User: What chemical problem does a binder face on this phage protein from Brevibacillus laterosporus? The design is a 68-residue minibinder.

Target sequence: MAKYRKKPVVIEAEQLTVEMCQKNAGFANPFKVGHKILYIYYYTDCAVIGTLEGEIKAEIGDWIITGIKGEKYPCKPDIFEATYEVVE

Starting binder: GPPLPKPTEVNATPAQKAKVRRKLAEMYGEELADEVMAEVDKGMPMYQNPEVKDEDGNNIIVPFPKPQ

Predicted structure:
Amino acid sequence: MAKYRKKPVVIEAEQLTVEMCQKNAGFANPFKVGHKILYIYYYTDCAVIGTLEGEIKAEIGDWIITGIKGEKYPCKPDIFEATYEVVE
Amino acid sequence: GPPLPKPTEVNATPAQKAKVRRKLAEMYGEELADEVMAEVDKGMPMYQNPEVKDEDGNNIIVPFPKPQ
Repeated sequence: MAKYRKKPVVIEAEQLTVEMCQKNAGFANPFKVGHKILYIYYYTDCAVIGTLEGEIKAEIGDWIITGIKGEKYPCKPDIFEATYEVVE
Repeated sequence: GPPLPKPTEVNATPAQKAKVRRKLAEMYGEELADEVMAEVDKGMPMYQNPEVKDEDGNNIIVPFPKPQ
């Protein structure tokens, strides 16, 4: 069976903190994916991230990743540290 | 954690909409602000947060797509 390796992609990511939640709580936080406008809604200790397929909750410490098409999704910190590295 | 106080859906005045658009444009740029306000004009609800004040001391008003 042939083996494949995914081509590398550079993404942007920001770790969700209590400070981010407090700063952005109660504001509209829009972003675009293609022609669609999606939103992140911040609570005191989490965020709800809009996706084309529904909403996904992010907890404090999760990384919010912005993909190449502008999509946003959460990643657990242990998974992020295991699968992503700083680009130099 | 415990939920934030629920915001209340409001009928924003033209002045309130202009303030919302100005804030969006400042934060996200003119094009995204126009697109969000176009969604508001098509019926996307706007909510007033009882816990958060703007710089004028008024409870902040934000557009947000209604969850089902």

Model: It has to cover strands and adjoining loops that mix oily and polar groups. The target presents rings at Phe27, Pro30, Tyr39, Tyr41 and Tyr43, a branched Ile37, a polar Asn29 and a charged Lys32. Burying nonpolar surface is generally favorable, while burying a polar group without a partner is costly. The binder meets this surface with two helices and its loops. Everything said here about binding, structures and outcomes alike, is computed rather than measured.

User: With the starting binder as the template, what does I60M do?

Model: It ranks about the same, so the template stays. The binder's Ile60, in a loop, rests against the target's Phe27, whereas the more flexible methionine finds no lasting partner. That contact seems dispensable.

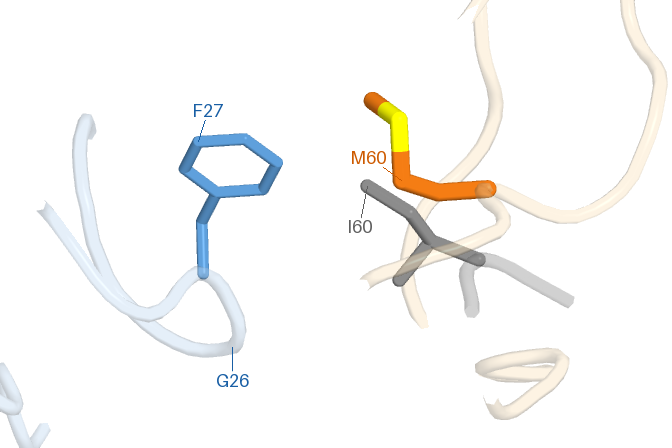
I60M near the target's Gly26 and Phe27, with the old side chain gray, the new one orange and target residues blue. Dashes in these pictures mark polar contacts in a single prediction; the description keeps to bonds found in a majority of the models.

User: What about L4V with Y28L?

Model: The pair ranks worse. In the template, Leu4 lies on the target's Tyr43, while Tyr28 in helix 1 covers the target's Asn29 and Pro30 and hydrogen-bonds to Asn29. The variant has no reliable placement. Both swaps shrink a side chain, and either could be responsible.

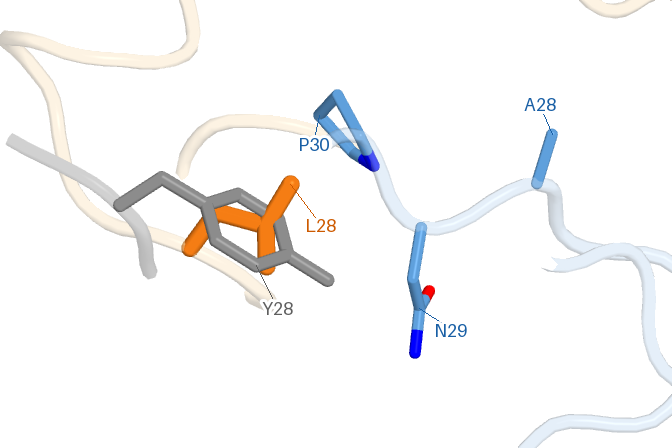
Y28L beside the target's Ala28, Asn29 and Pro30.

User: And L32Y with E39K, both in helix 2?

Model: This is a predicted loss. The binder's Leu32 nestles against the target's Pro30 and Lys32, and its Glu39 grazes the target's Ile37. After the swaps, the binding position is uncertain. Tyrosine may crowd the leucine's space, or the charge reversal may be unfavorable.

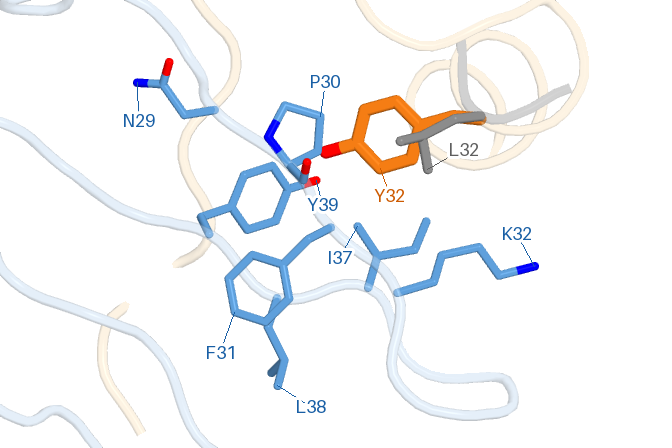
L32Y, laid onto the template's pose, with the target's Asn29, Pro30, Phe31, Lys32, Ile37, Leu38 and Tyr39.

User: How do L32V and V36E fare?

Model: They rank worse. The binder's Leu32 and Val36 share the target's Pro30, and Val36 also meets its Ile37. Shortening one and charging the other leaves no dependable pose. A carboxylate plausibly suits that oily patch poorly, though this step cannot separate the two effects.

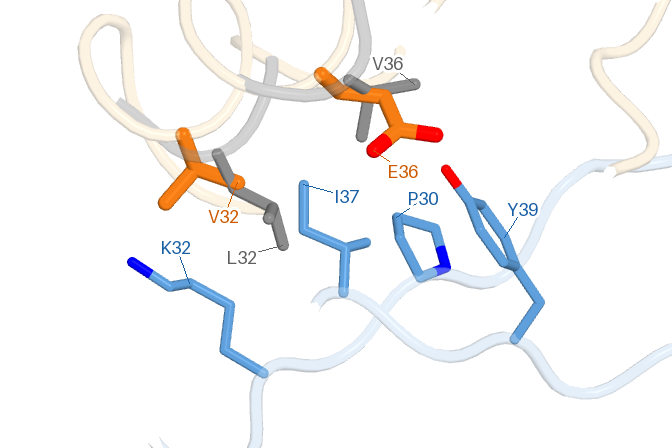
V36E and L32V, laid onto the template's pose, near the target's Pro30, Lys32, Ile37 and Tyr39.

User: What happens with I60V?

Model: The ranking is essentially unchanged. The shorter valine leaves the target's Phe27 and only brushes its Gly26. Elsewhere, the binder's Val36 picks up the target's Tyr39 and its Asn49 picks up Gly26, while its Glu35 stops nestling against the target's Lys32. As with methionine, leaving Phe27 appears to cost little. The template keeps Ile60.

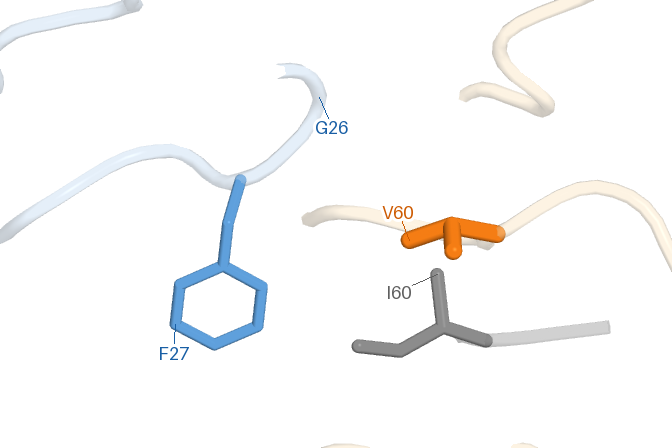
I60V next to the target's Gly26 and Phe27.

User: And L32V together with E35W?

Model: That combination ranks worse, and its placement is unclear. The binder's Glu35 lies along the target's Lys32 and forms a salt bridge with it, which tryptophan cannot do. Valine also has less reach than Leu32 toward the target's Pro30. Every variant so far that alters Leu32 loses ground, but each carries a second swap.

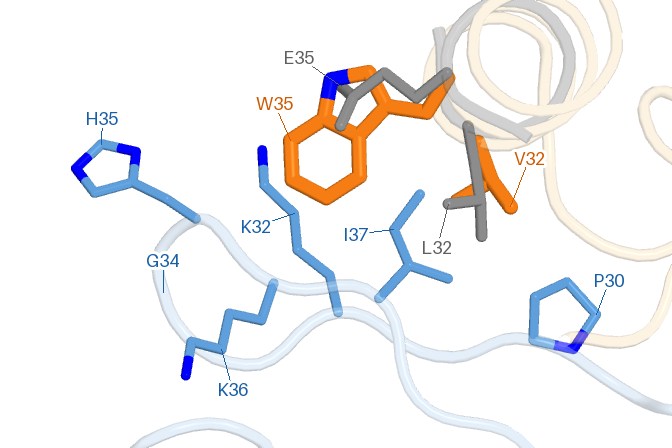
E35W and L32V with the target's Pro30, Lys32, Gly34, His35, Lys36 and Ile37.

User: What does G1H do at the binder's N-terminus?

Model: It brings neither a predicted gain nor a loss, and is not kept. Neither glycine nor histidine holds a steady contact there. The binder's Leu24 now meets the target's Phe27, and its Val36 meets Tyr39, without moving the ranking.

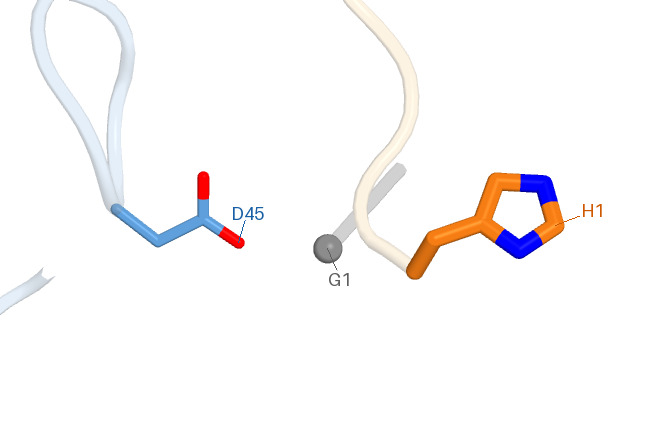
G1H shown with the target's Asp45.

User: How about V36A and E39N?

Model: The result is a predicted loss, with no trustworthy pose. Alanine removes the branches that the binder's Val36 sets against the target's Pro30 and Ile37. The binder's Glu39 only skims Ile37, so the lost valine seems the likelier cause, although asparagine's removal of a charge could matter too.

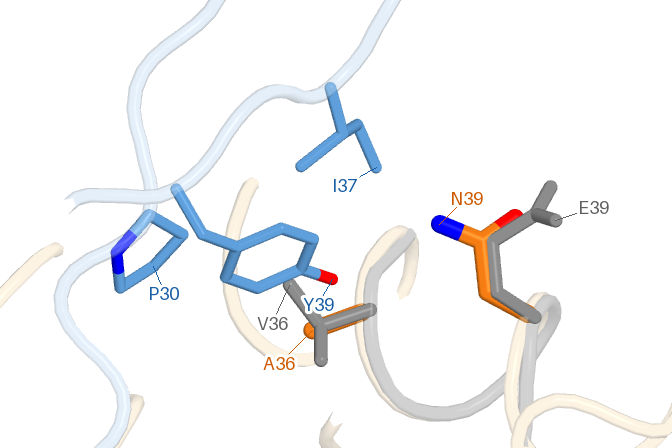
V36A and E39N, laid onto the template's pose, beside the target's Pro30, Ile37 and Tyr39.

User: What about V62F, in the long C-terminal loop?

Model: It ranks better and becomes the template. The binder's Val62 reaches only the target's Phe27, whereas phenylalanine spreads across Gly26, Phe27, Ala28 and Tyr41. Glycine and alanine leave room close to the strand backbone, and a flat ring probably fills it well between the aromatic neighbors. The binder's Leu24 also gains the target's Phe27, and its Phe64 gains the target's Ala28.

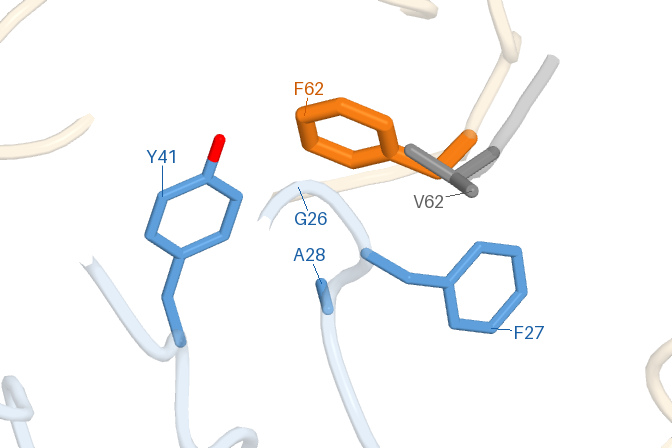
V62F among the target's Gly26, Phe27, Ala28 and Tyr41.

User: What does N49F do to this template?

Model: It ranks far worse. The binder's Asn49, in a loop, sits against the target's Gly26 and hydrogen-bonds to its Tyr41. With phenylalanine, the complex has no reliable arrangement. The ring cannot make that bond and may be too bulky for a spot that suits a small amide.

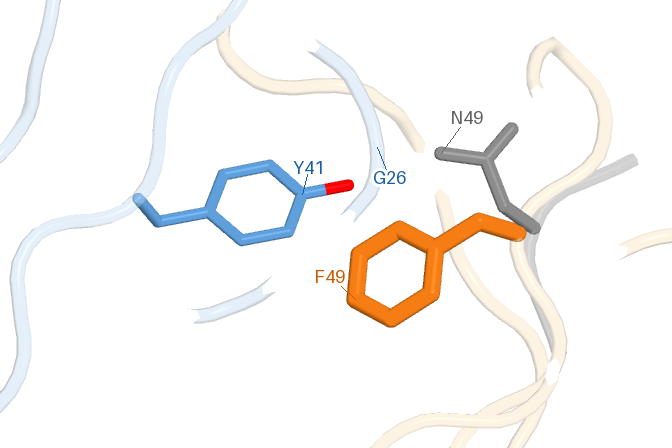
N49F, laid onto the template's pose, near the target's Gly26 and Tyr41.

User: And P65L?

Model: The predicted loss is large. The binder's Pro65 rests on the target's Tyr39, while the leucine variant cannot be placed with confidence. Proline rings often sit well on aromatic faces, and proline also restricts the backbone. Leucine stays nonpolar but may give up both that fit and the loop's shape.

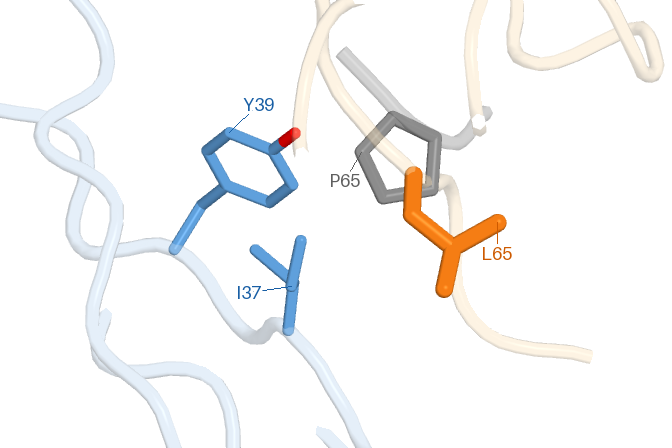
P65L beside the target's Ile37 and Tyr39.

User: How does F62Y compare?

Model: It ranks worse. Tyrosine keeps the ring's contacts with the target's Gly26, Phe27, Ala28 and Tyr41, and even adds a hydrogen bond to Tyr41, so the contacts alone do not explain the result. Perhaps stripping water from the hydroxyl costs more than the bond returns.

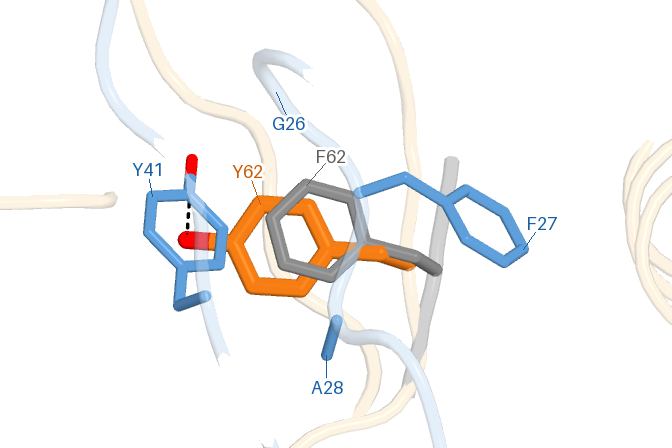
F62Y among the target's Gly26, Phe27, Ala28 and Tyr41.

User: What about N49Y?

Model: A predicted loss follows, and the pose is uncertain. Tyrosine can hydrogen-bond, but its hydroxyl lies much farther from the backbone than the amide that the binder's Asn49 offers the target's Tyr41. With both aromatic replacements losing, limited room near the target's Gly26 is a reasonable inference.

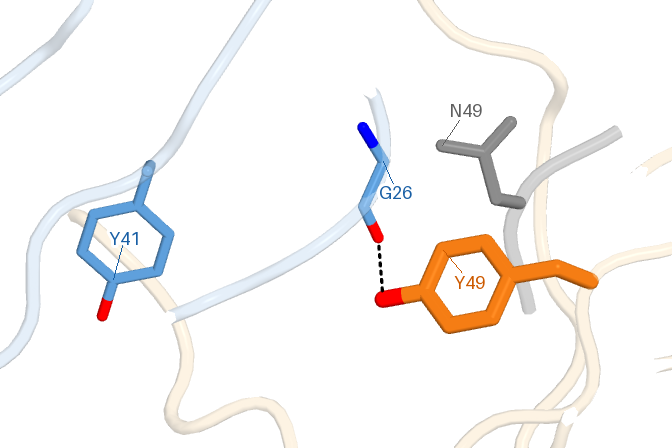
N49Y near the target's Gly26 and Tyr41.

User: And L4Q, in the N-terminal loop?

Model: It ranks level with the template, which keeps Leu4. Glutamine only grazes the target's Tyr43, where leucine makes a fuller contact. The binder's Leu24 also loses the target's Phe27, and its Asn49 loses the bond to Tyr41. Position 4 seems tolerant, and the size of Asn49 may matter more than its hydrogen bond.

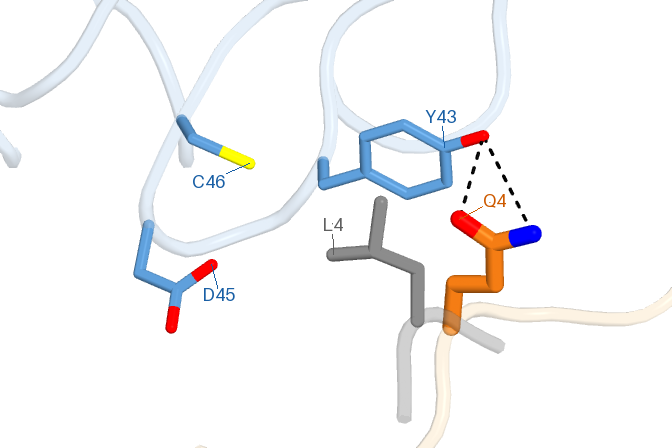
L4Q with the target's Tyr43, Asp45 and Cys46.

User: What do E35A and I60F do together?

Model: Together they rank worse. Alanine gives up the salt bridge to the target's Lys32 and just brushes its Ile37, although the binder's Glu31 takes over the pairing with Lys32. Phe60 touches the target's Phe27 as isoleucine does, and the bond from the binder's Asn49 to Tyr41 disappears. Earlier swaps at 60 are neutral, which casts suspicion on E35A, but the larger ring is untested alone.

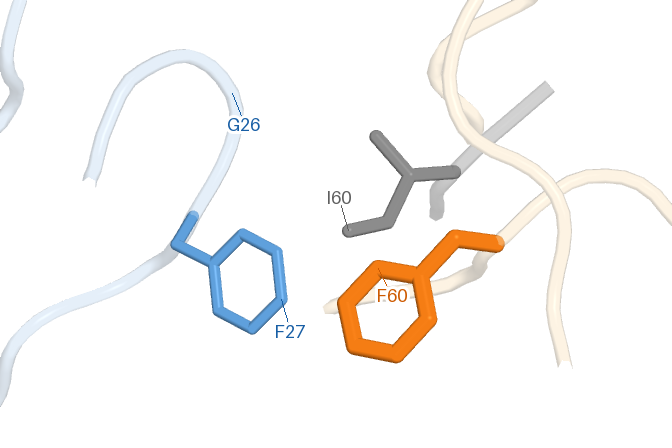
I60F beside the target's Gly26 and Phe27.

User: How about Y28F with F64L?

Model: This is a predicted gain, and both swaps enter the template. The binder's Phe28 still covers the target's Asn29 and Pro30, without tyrosine's hydrogen bond. In the loop, Phe64 touches the target's Ala28, Tyr39 and Tyr41, while Leu64 keeps only Tyr39. The contacts do not account for the gain. Shedding a hydroxyl or easing crowding beside the binder's Phe62 might help, but neither swap can take the credit alone.

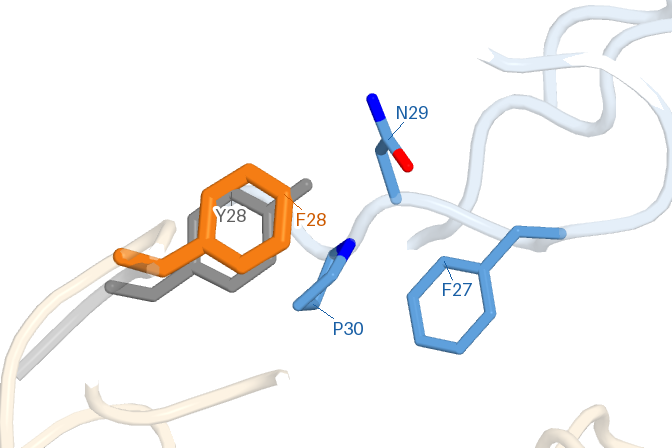
Y28F with the target's Phe27, Asn29 and Pro30.

User: What happens with F62L?

Model: The design ranks far worse and has no dependable pose. Leucine is nonpolar too, but probably cannot span the target's Gly26, Phe27, Ala28 and Tyr41 as the flat ring does. With valine and tyrosine also ranking below phenylalanine, this spot appears to favor a ring with no polar tip.

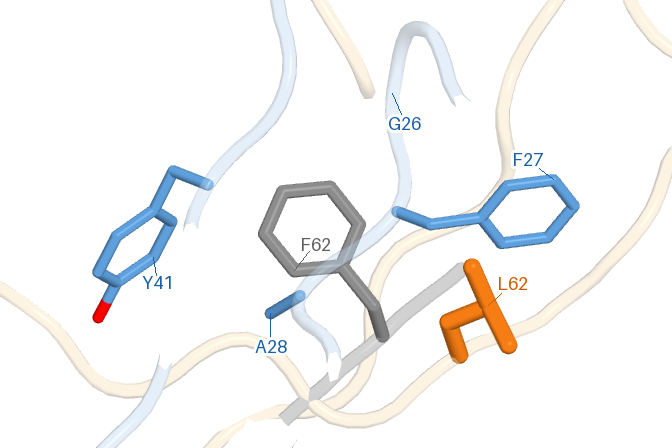
F62L among the target's Gly26, Phe27, Ala28 and Tyr41.

User: And L4A with F28L?

Model: They bring a large predicted loss, with the binder's placement in doubt. Alanine removes most of the side chain that meets the target's Tyr43, and leucine replaces the ring over its Asn29 and Pro30. Both variants with leucine at binder position 28 rank worse, while position 4 tolerates glutamine. That points toward the ring, though both variants also shorten Leu4.

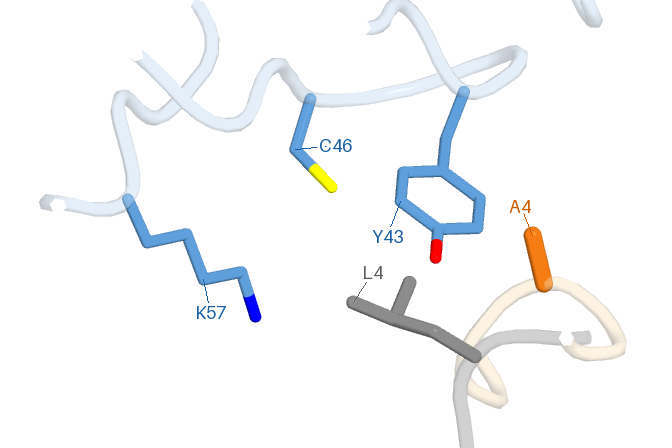
L4A, laid onto the template's pose, with the target's Tyr43, Cys46 and Lys57.

User: What does L64M do?

Model: It ranks better and is carried forward. The binder's Leu64 touches the target's Tyr39, whereas methionine reaches the target's Ala28 and Tyr41 instead. Phenylalanine reaches those too, so contact alone is unlikely to be the explanation; a slender, flexible chain may fit more easily beside the binder's Phe62. The binder's Met27 also gains the target's Phe27, and its Gln68 meets the target's Glu55.

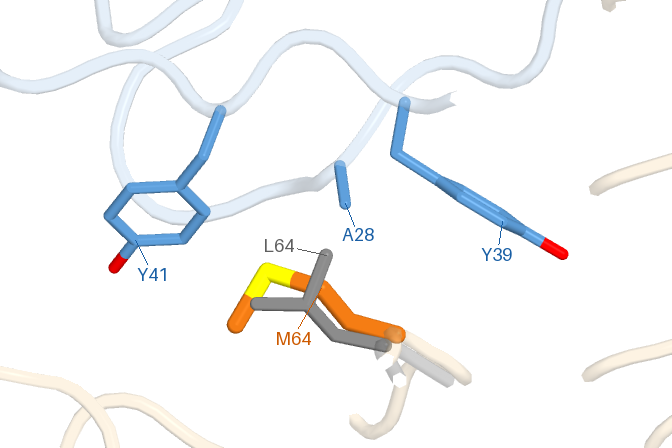
L64M near the target's Ala28, Tyr39 and Tyr41.

User: Which design is best overall?

Model: The one carrying Y28F, V62F and F64M, the last by way of leucine. It ranks far better than the start, and its interface is predicted with confidence.

Final binder: GPPLPKPTEVNATPAQKAKVRRKLAEMFGEELADEVMAEVDKGMPMYQNPEVKDEDGNNIIFPMPKPQ

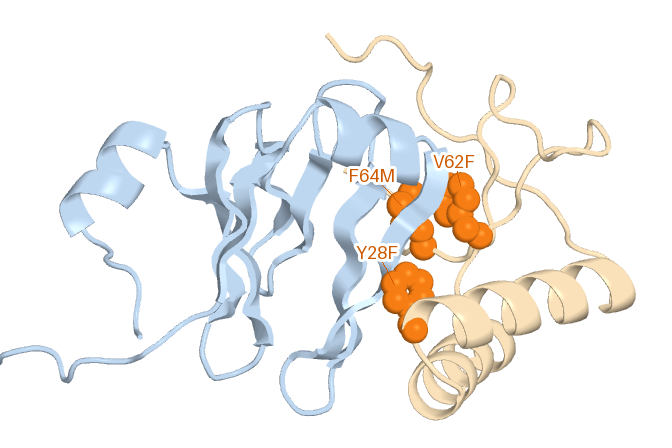
The whole final complex, with the target pale blue, the binder pale orange and side chains that differ from the start as orange spheres.

User: So what does this target want from a binder?

Model: The predictions favor closely fitted, mostly nonpolar cover for its strands. The clearest preferences are in the binder's loops: phenylalanine at 62 over the target's Gly26, Phe27, Ala28 and Tyr41, methionine at 64 beside it, proline at 65 on the target's Tyr39, and a compact asparagine at 49 near Tyr41.

Evidence for the helices comes from paired swaps and is less certain. It favors a ring at binder position 28 over the target's Asn29 and Pro30, Leu32 and Val36 against the target's Pro30 and Ile37, and Glu35 opposite the target's Lys32. Binder positions 1, 4 and 60 accept some change.

The predictions argue against aromatic bulk at 49, leucine at 62 or 65 and a hydroxyl on the ring at 62, and more tentatively against shrinking or charging the nonpolar residues of helix 2. They favor a side chain that fits its space over one that merely adds a hydrogen bond.